Target, small ribosomal subunit protein bS16 from Candidatus Desantisbacteria: MLKIRLRRMGKINRPYYKIVVCNSSVASKTGKYIDTVGQYIPKRKPPVIEINREKLDSWVKKGAAVSDTVGFLLKSGRSVEEEKPAVVTEAAGTSG

Starting antibody Fv, with heavy (HC) and light (LC) chains each numbered sequentially: VH: QVQLQESGPGLVAPSQSLSITCTVSGFSLTDSVVNWVRQPPGKGLEWLGMIWGKGITYYNSALKSRLSISKDNSKSQVFLKMNSLHTDDTARYYCARDYYYHGYYWGQGTTLTVSS VL: DIVLTQSPASLSASVGETVTITCRASGNINKKLAWYQQKQGKSPQLLVYYASRLADGVPSRFSGSGSGTQYSLKINSLQPDDFGSYYCQHLKGNPYTFGGGTKLEIK

Modelled complex:
Amino acid sequence: MLKIRLRRMGKINRPYYKIVVCNSSVASKTGKYIDTVGQYIPKRKPPVIEINREKLDSWVKKGAAVSDTVGFLLKSGRSVEEEKPAVVTEAAGTSG
Amino acid sequence: QVQLQESGPGLVAPSQSLSITCTVSGFSLTDSVVNWVRQPPGKGLEWLGMIWGKGITYYNSALKSRLSISKDNSKSQVFLKMNSLHTDDTARYYCARDYYYHGYYWGQGTTLTVSS
Amino acid sequence: DIVLTQSPASLSASVGETVTITCRASGNINKKLAWYQQKQGKSPQLLVYYASRLADGVPSRFSGSGSGTQYSLKINSLQPDDFGSYYCQHLKGNPYTFGGGTKLEIK
């Protein structure tokens, strides 16, 4: 099952998160993920919530479930849209 | 194939309690947010409350003392309970799946009449 | 709680006219605003999400715009099927609220 969730990055006292698409059984810090759809930086003033809405919507249409934590972020902050379409080589996800 | 179907008693006397069930299909309640909204005859939409995937609830503050939202994830059912009914609670009651900034996907609604 | 003020409360227009409905929020909702159409006896149907994005199957003569606290729904070249009630809803944080509605009637 595909799930959109936070992946913790950064230092213990300075956490930041990628918003990632992964299989639901994968650990949030060390697990593999298929794609990234944004980031969340809670310690910034104001907190940074950046969401690639086109990517997010595409994965949701493919059946990805949104975790409650990401759902809270989607209700707050600004969403970032891609400015224009481009022909690009698809990037592979990274292993954790 | 997302579907939400409300069912309830139709007619209830004042001071009694209401229980309305929202049965869902095509999605999991463990990974979704469901909202309740009502609409009195000829009037606008009033948000009642919500329940999140992990069970956290939020309520309309004006009605919070009389409302309870719960669910059974295994039965794909969400429950709205309201105590101490008044004739003013006569309305069509909807459940809806919350798609965050994409808005709601609505059930058909069920009518409750509160009358002696 | 964020309050939405929707105007006008009612509007009469002829087929072929263009109308605009407005929704003002008491605080910044960062484009987390949806517009719904409701025909008599039916459940609301999503028209616009994220202030300006058309829902699937919605004709392009509908358009939404706005940011911050000011939002609008524009309906170009009204068709007979467009008459009914319209509601805005904010979707920022909890709780959600709805505008008071706009009844659009044929003239």

All structures and outcomes here are computed predictions, not measurements, and real binding may differ.

## Round 1: LC position 49

With Y to R at LC position 49, recognition of the target is predicted to be far poorer than in the starting design, which serves as the template. This framework tyrosine only grazes target D57. Arginine could in principle pair with that aspartate, but the variant has no reliable pose. Repulsion from nearby target R53 is one possible cause.

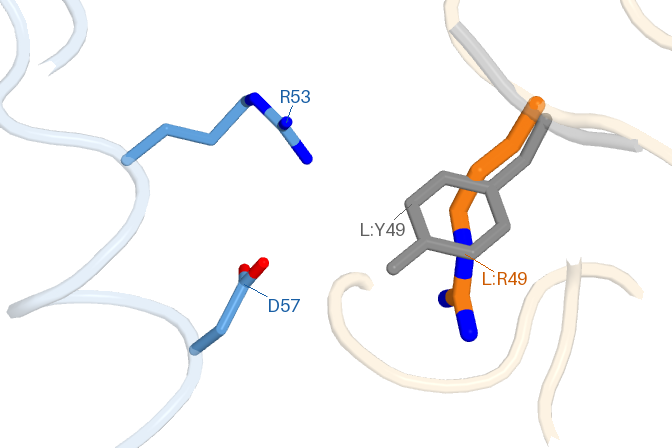
Y to R at LC position 49, overlaid on the template's pose, with the old side chain gray, the new one orange and target R53 and D57 blue. In every panel, a dashed line is a polar contact in that particular model; some don't hold up in repeat predictions, and the text doesn't count them.

## Round 2: LC position 91

In the event of L to I at LC position 91, affinity for the target will probably decrease. The CDR-L3 leucine makes only marginal contact with target K75, and the isoleucine variant cannot be placed with confidence. So light a contact does not explain the loss. The template keeps leucine.

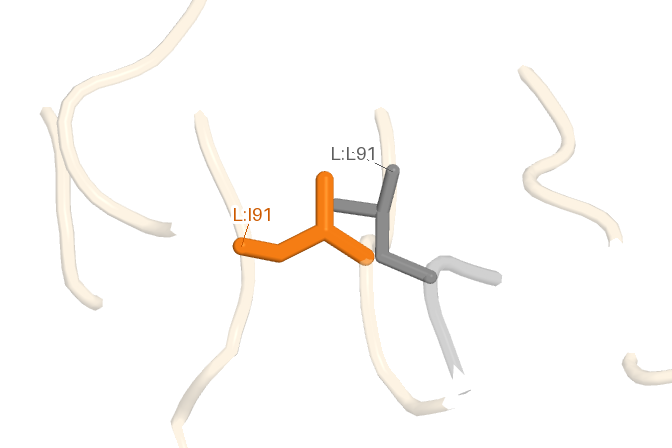
L to I at LC position 91, with no target residue close enough to draw.

## Round 3: HC position 101

Summed up briefly, the prediction for Y to I at HC position 101 is far worse. This CDR-H3 tyrosine rests against target R53, L56 and L74 and hydrogen-bonds to target D57. Isoleucine has neither the ring's reach nor a hydroxyl, which may be why no dependable complex emerges. The tyrosine stays.

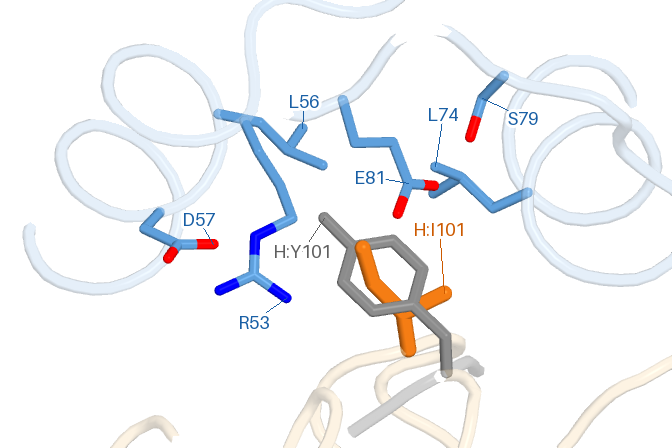
Y to I at HC position 101, among target R53, L56, D57, L74, S79 and E81.

## Round 4: HC position 52

If the binder undergoes W to Y at HC position 52, its complex with the target is expected to form less readily. The CDR-H2 tryptophan covers target D68, G71, F72 and K75 along one face of a helix. With tyrosine the pose is uncertain, suggesting that a smaller ring cannot span this patch as well. The edit is dropped.

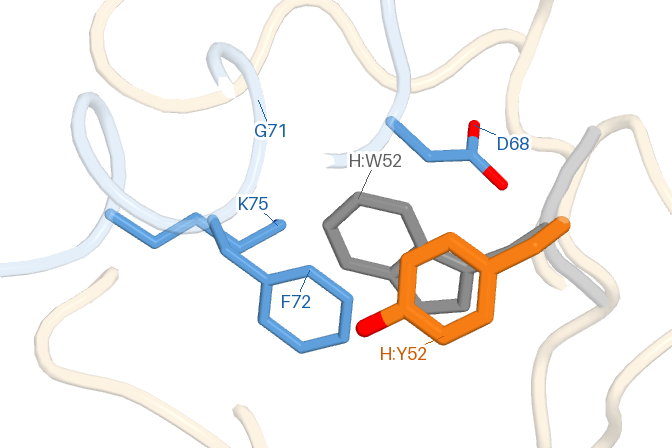
W to Y at HC position 52, overlaid on the template's pose beside target D68, G71, F72 and K75.

## Round 5: HC position 100

If Y to L is made at HC position 100, binding will probably be severely compromised. The CDR-H3 tyrosine lies on a largely nonpolar surface formed by target V66, G71, L74 and K75. Leucine is hydrophobic too, yet yields no convincing pose, so the length and flatness of the ring likely matter. The template is unchanged.

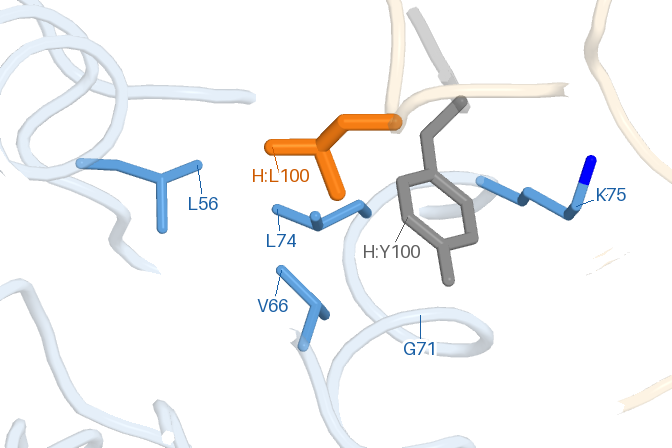
Y to L at HC position 100, overlaid on the template's pose with target L56, V66, G71, L74 and K75.

## Round 6: HC position 53

With G to L at HC position 53, predicted engagement of the target wanes sharply. The backbone of this CDR-H2 glycine hydrogen-bonds to target D68, whereas the variant has no settled position on the target. A bulky side chain may prevent the close approach that this bond needs. Leucine is not carried forward.

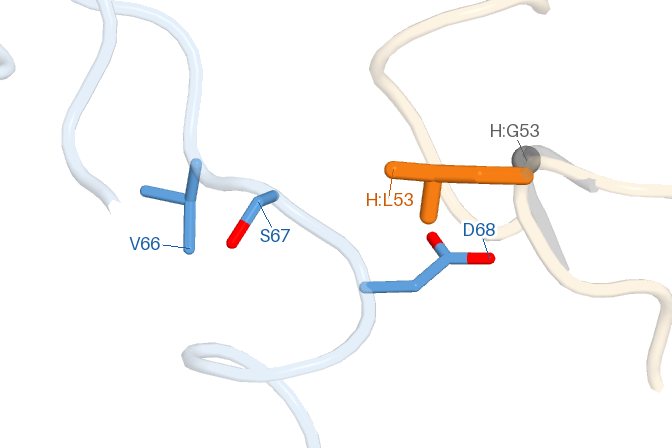
G to L at HC position 53, overlaid on the template's pose near target V66, S67 and D68.

## Round 7: HC position 100 and LC position 49

In the variant combining Y to I at HC position 100 with Y to H at LC position 49, modelled recognition is far poorer than in the template. HC Y100 covers target V66, G71, L74 and K75, while LC Y49 just brushes target D57, and neither replacement can be placed reliably. Losing the HC ring is a plausible cause given round 5, but the two effects cannot be separated. Both edits are discarded.

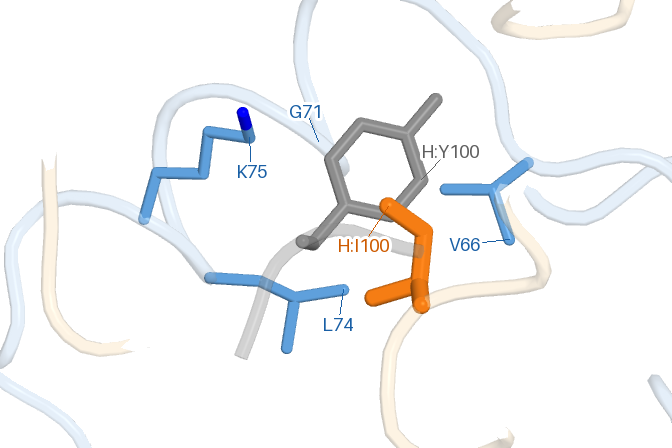
Y to I at HC position 100, with target V66, G71, L74 and K75.

## Round 8: HC position 52

In the event of W to R at HC position 52, affinity will probably fall steeply. The tryptophan's broad contact with the target helix from D68 to K75 gives way to an uncertain pose. Arginine might pair with target D68, but it brings positive charge toward target K75 and, like tyrosine, presumably cannot replace the wide indole surface. The template keeps tryptophan.

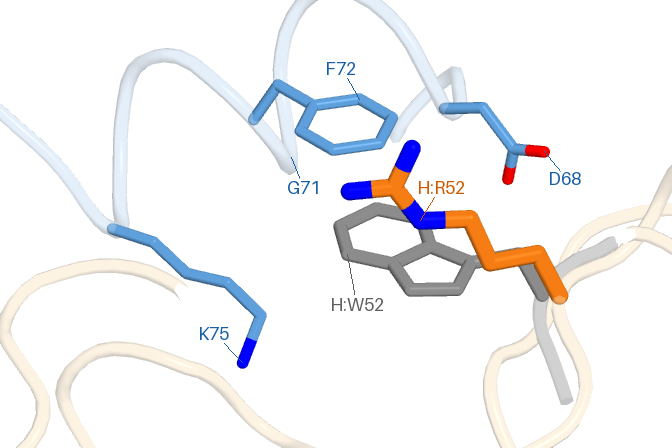
W to R at HC position 52, overlaid on the template's pose against target D68, G71, F72 and K75.

## Round 9: LC position 91

In a word, the forecast for L to S at LC position 91 is worse. The leucine scarcely reaches target K75, yet the serine variant has no trustworthy pose, so direct contacts again offer little explanation. Since isoleucine also loses ground, leucine's particular shape may support the neighbouring loops. It remains in the template.

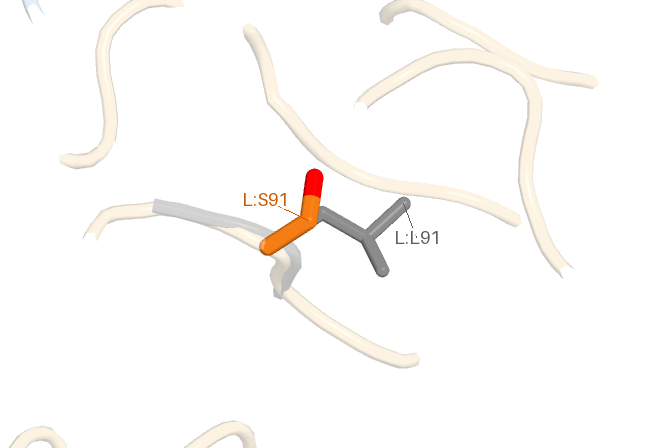
L to S at LC position 91, overlaid on the template's pose, with no target residue near enough to show.

## Round 10: HC position 100

If the binder undergoes Y to F at HC position 100, the complex is predicted to form about as readily as before. Phenylalanine keeps the tyrosine's contacts with target V66, G71, L74 and K75. Set beside the aliphatic replacements, this suggests that the aromatic ring does the work and the hydroxyl is dispensable. With no clear gain, the template retains tyrosine.

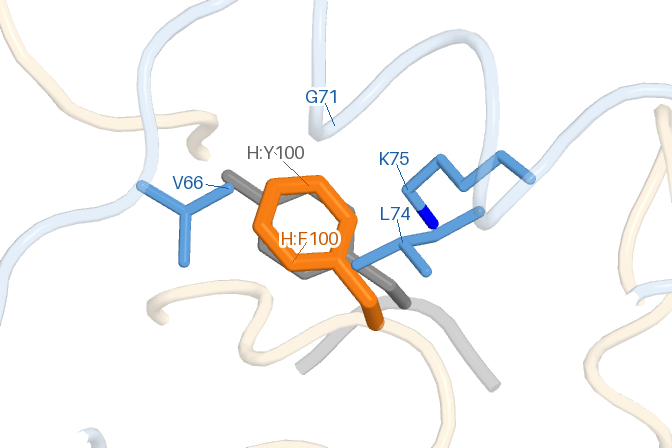
Y to F at HC position 100, facing target V66, G71, L74 and K75.

## Round 11: HC positions 53 and 102

If G to S at HC position 53 and H to M at HC position 102 are made together, binding will probably be improved. Serine preserves the backbone hydrogen bond to target D68 and adds a side-chain bond to the same residue. In CDR-H3, methionine gives up histidine's hydrogen bond to target D57 but still lies against it, and also reaches target V60, a natural partner for a nonpolar side chain.

Elsewhere, HC Y99 now meets target V60, and LC Y49 gains a hydrogen bond to target D57. Either edit or both could account for the gain, and the pair goes into the new template.

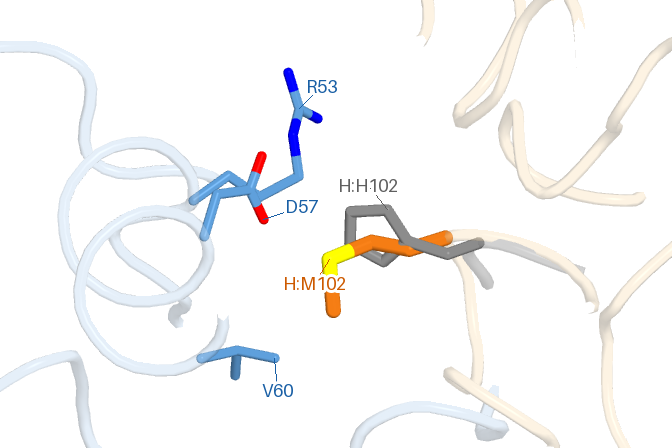
H to M at HC position 102, with target R53, D57 and V60.

## Round 12: HC position 53 and LC position 93

With S to L at HC position 53 and G to L at LC position 93, computed engagement weakens greatly relative to the new template. HC S53 hydrogen-bonds to target D68, and LC G93 in CDR-L3 bonds backbone to backbone with target K75. The double variant finds no credible pose. Leucine could crowd either site, though round 6 suggests that the HC edit alone may be enough. Neither edit is kept.

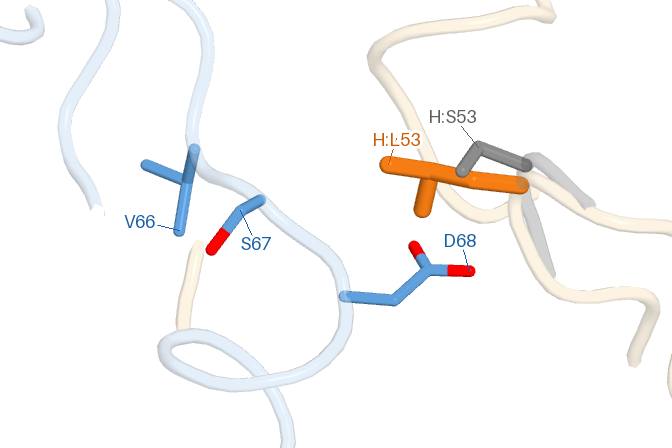
S to L at HC position 53, overlaid on the template's pose beside target V66, S67 and D68.

## Round 13: HC position 53

In the variant with S to K at HC position 53, recognition is expected to be far poorer than in the template. Serine's hydrogen bonds to target D68 give way to an unresolved pose, even though lysine's charge complements the aspartate. Together with the leucine results, this points to a site with room for only a small residue. Serine stays.

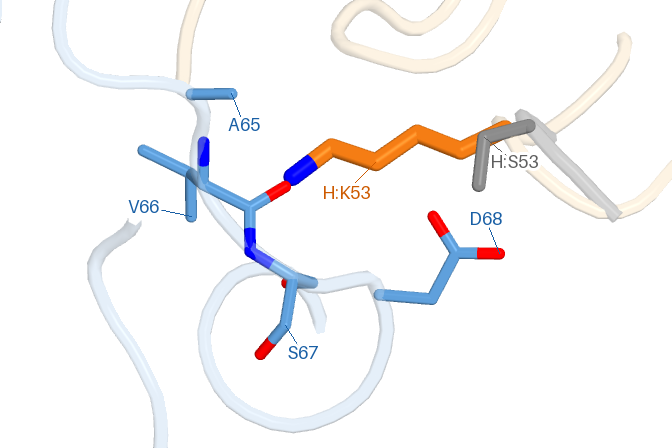
S to K at HC position 53, overlaid on the template's pose with target A65, V66, S67 and D68.

## Round 14: LC position 30

In the event of N to Y at LC position 30, affinity will probably increase. The CDR-L1 asparagine only skims the target loop at G77, R78 and S79, whereas tyrosine settles against target G77. Glycine leaves its backbone exposed, which likely gives a flat ring a good surface to rest on. The edit joins the template.

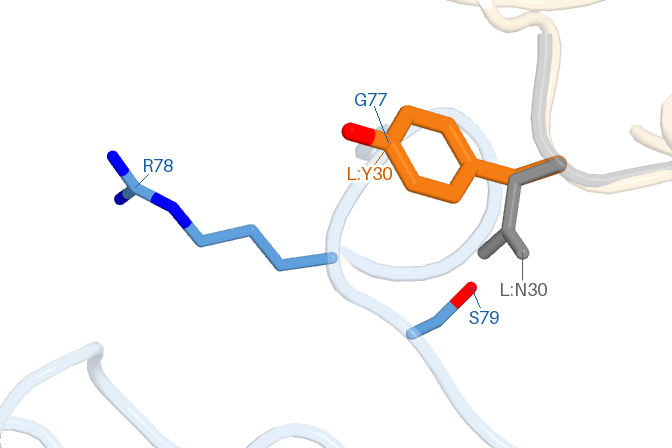
N to Y at LC position 30, next to target G77, R78 and S79.

## Round 15: LC position 95

Put in a word, the prediction for P to S at LC position 95 is better. Neither residue at this CDR-L3 position makes a lasting contact with the target. Elsewhere, HC M102 gains contact with target K61, HC D31 loses contact with target M1, and HC S53 loses its backbone bond to target D68 while keeping the side-chain one. These mixed shifts do not clearly explain the gain, though removing proline may let the loop relax. Serine is carried forward.

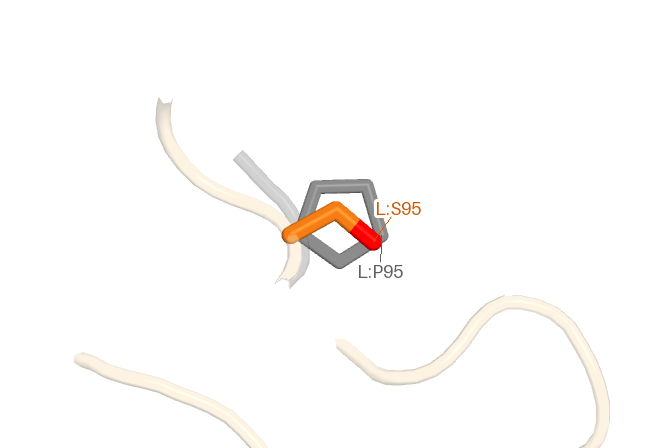
P to S at LC position 95, with no target residue within drawing range.

## Round 16: LC position 53

If the binder undergoes R to P at LC position 53, the complex is expected to form about as readily as the template's. This CDR-L2 arginine, paired with target E81 in the starting design, now forms a salt bridge with target D57. Proline loses that bridge and only grazes target R53. LC Y50 also loses its hydrogen bond to target R53, but LC K32 no longer sits close to that residue's like charge. Reduced repulsion may offset the lost bonds. The template keeps arginine.

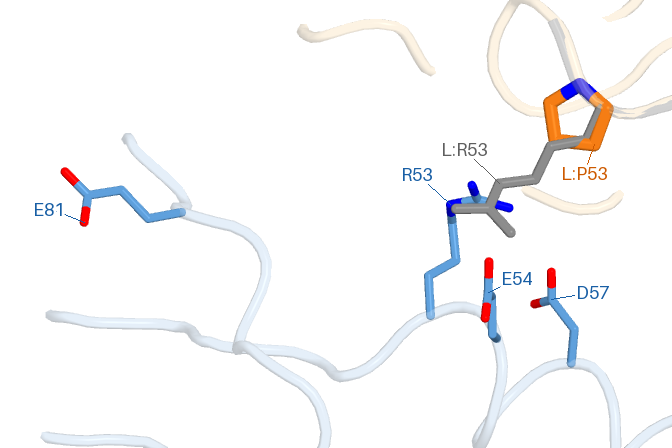
R to P at LC position 53, with target R53, E54, D57 and E81.

## The resulting design

The best design carries G to S at HC position 53, H to M at HC position 102, N to Y at LC position 30 and P to S at LC position 95. It is predicted to bind far better than the starting design, and its interface is modelled with confidence.

Its sequence: VH: QVQLQESGPGLVAPSQSLSITCTVSGFSLTDSVVNWVRQPPGKGLEWLGMIWSKGITYYNSALKSRLSISKDNSKSQVFLKMNSLHTDDTARYYCARDYYYMGYYWGQGTTLTVSS VL: DIVLTQSPASLSASVGETVTITCRASGNIYKKLAWYQQKQGKSPQLLVYYASRLADGVPSRFSGSGSGTQYSLKINSLQPDDFGSYYCQHLKGNSYTFGGGTKLEIK

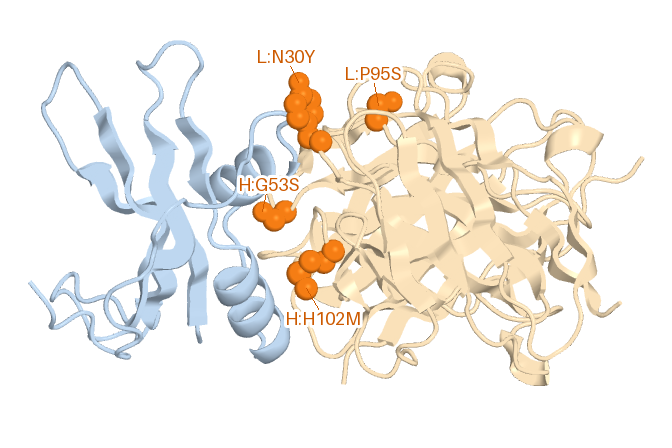
The whole final complex, with the target pale blue, the binder pale orange and the side chains that differ from the start as orange spheres.

## What this target wants

The predictions favor an aromatic core against the target's helices at R53 to K61 and D68 to K75: tryptophan at HC 52, tyrosine or phenylalanine at HC 100, and tyrosine at HC 101. Beside that core, they favor a small hydrogen-bonding residue at HC 53 facing target D68, together with methionine at HC 102 reaching target V60, although these two are supported only as a pair. On the LC, they prefer tyrosine at 30 against target G77, tyrosine at 49 by target D57, leucine at 91 and serine at 95, the last two probably for indirect reasons.

Several polar contacts appear in both the starting and final models and look worth preserving, though none is tested alone. HC D31 pairs with target K3, the HC K54 backbone bonds to target D68, and target K75 is held by HC D98, LC Y96 and the LC G93 backbone. LC 53 seems more tolerant, accepting proline with little change.

The predictions argue against aliphatic replacements at HC 100 and 101, tyrosine or arginine at HC 52, bulky residues at HC 53, and isoleucine or serine at LC 91. A nearby target aspartate is not enough reason to add positive charge: at LC 49, HC 52 and HC 53, doing so sharply lowers predicted binding.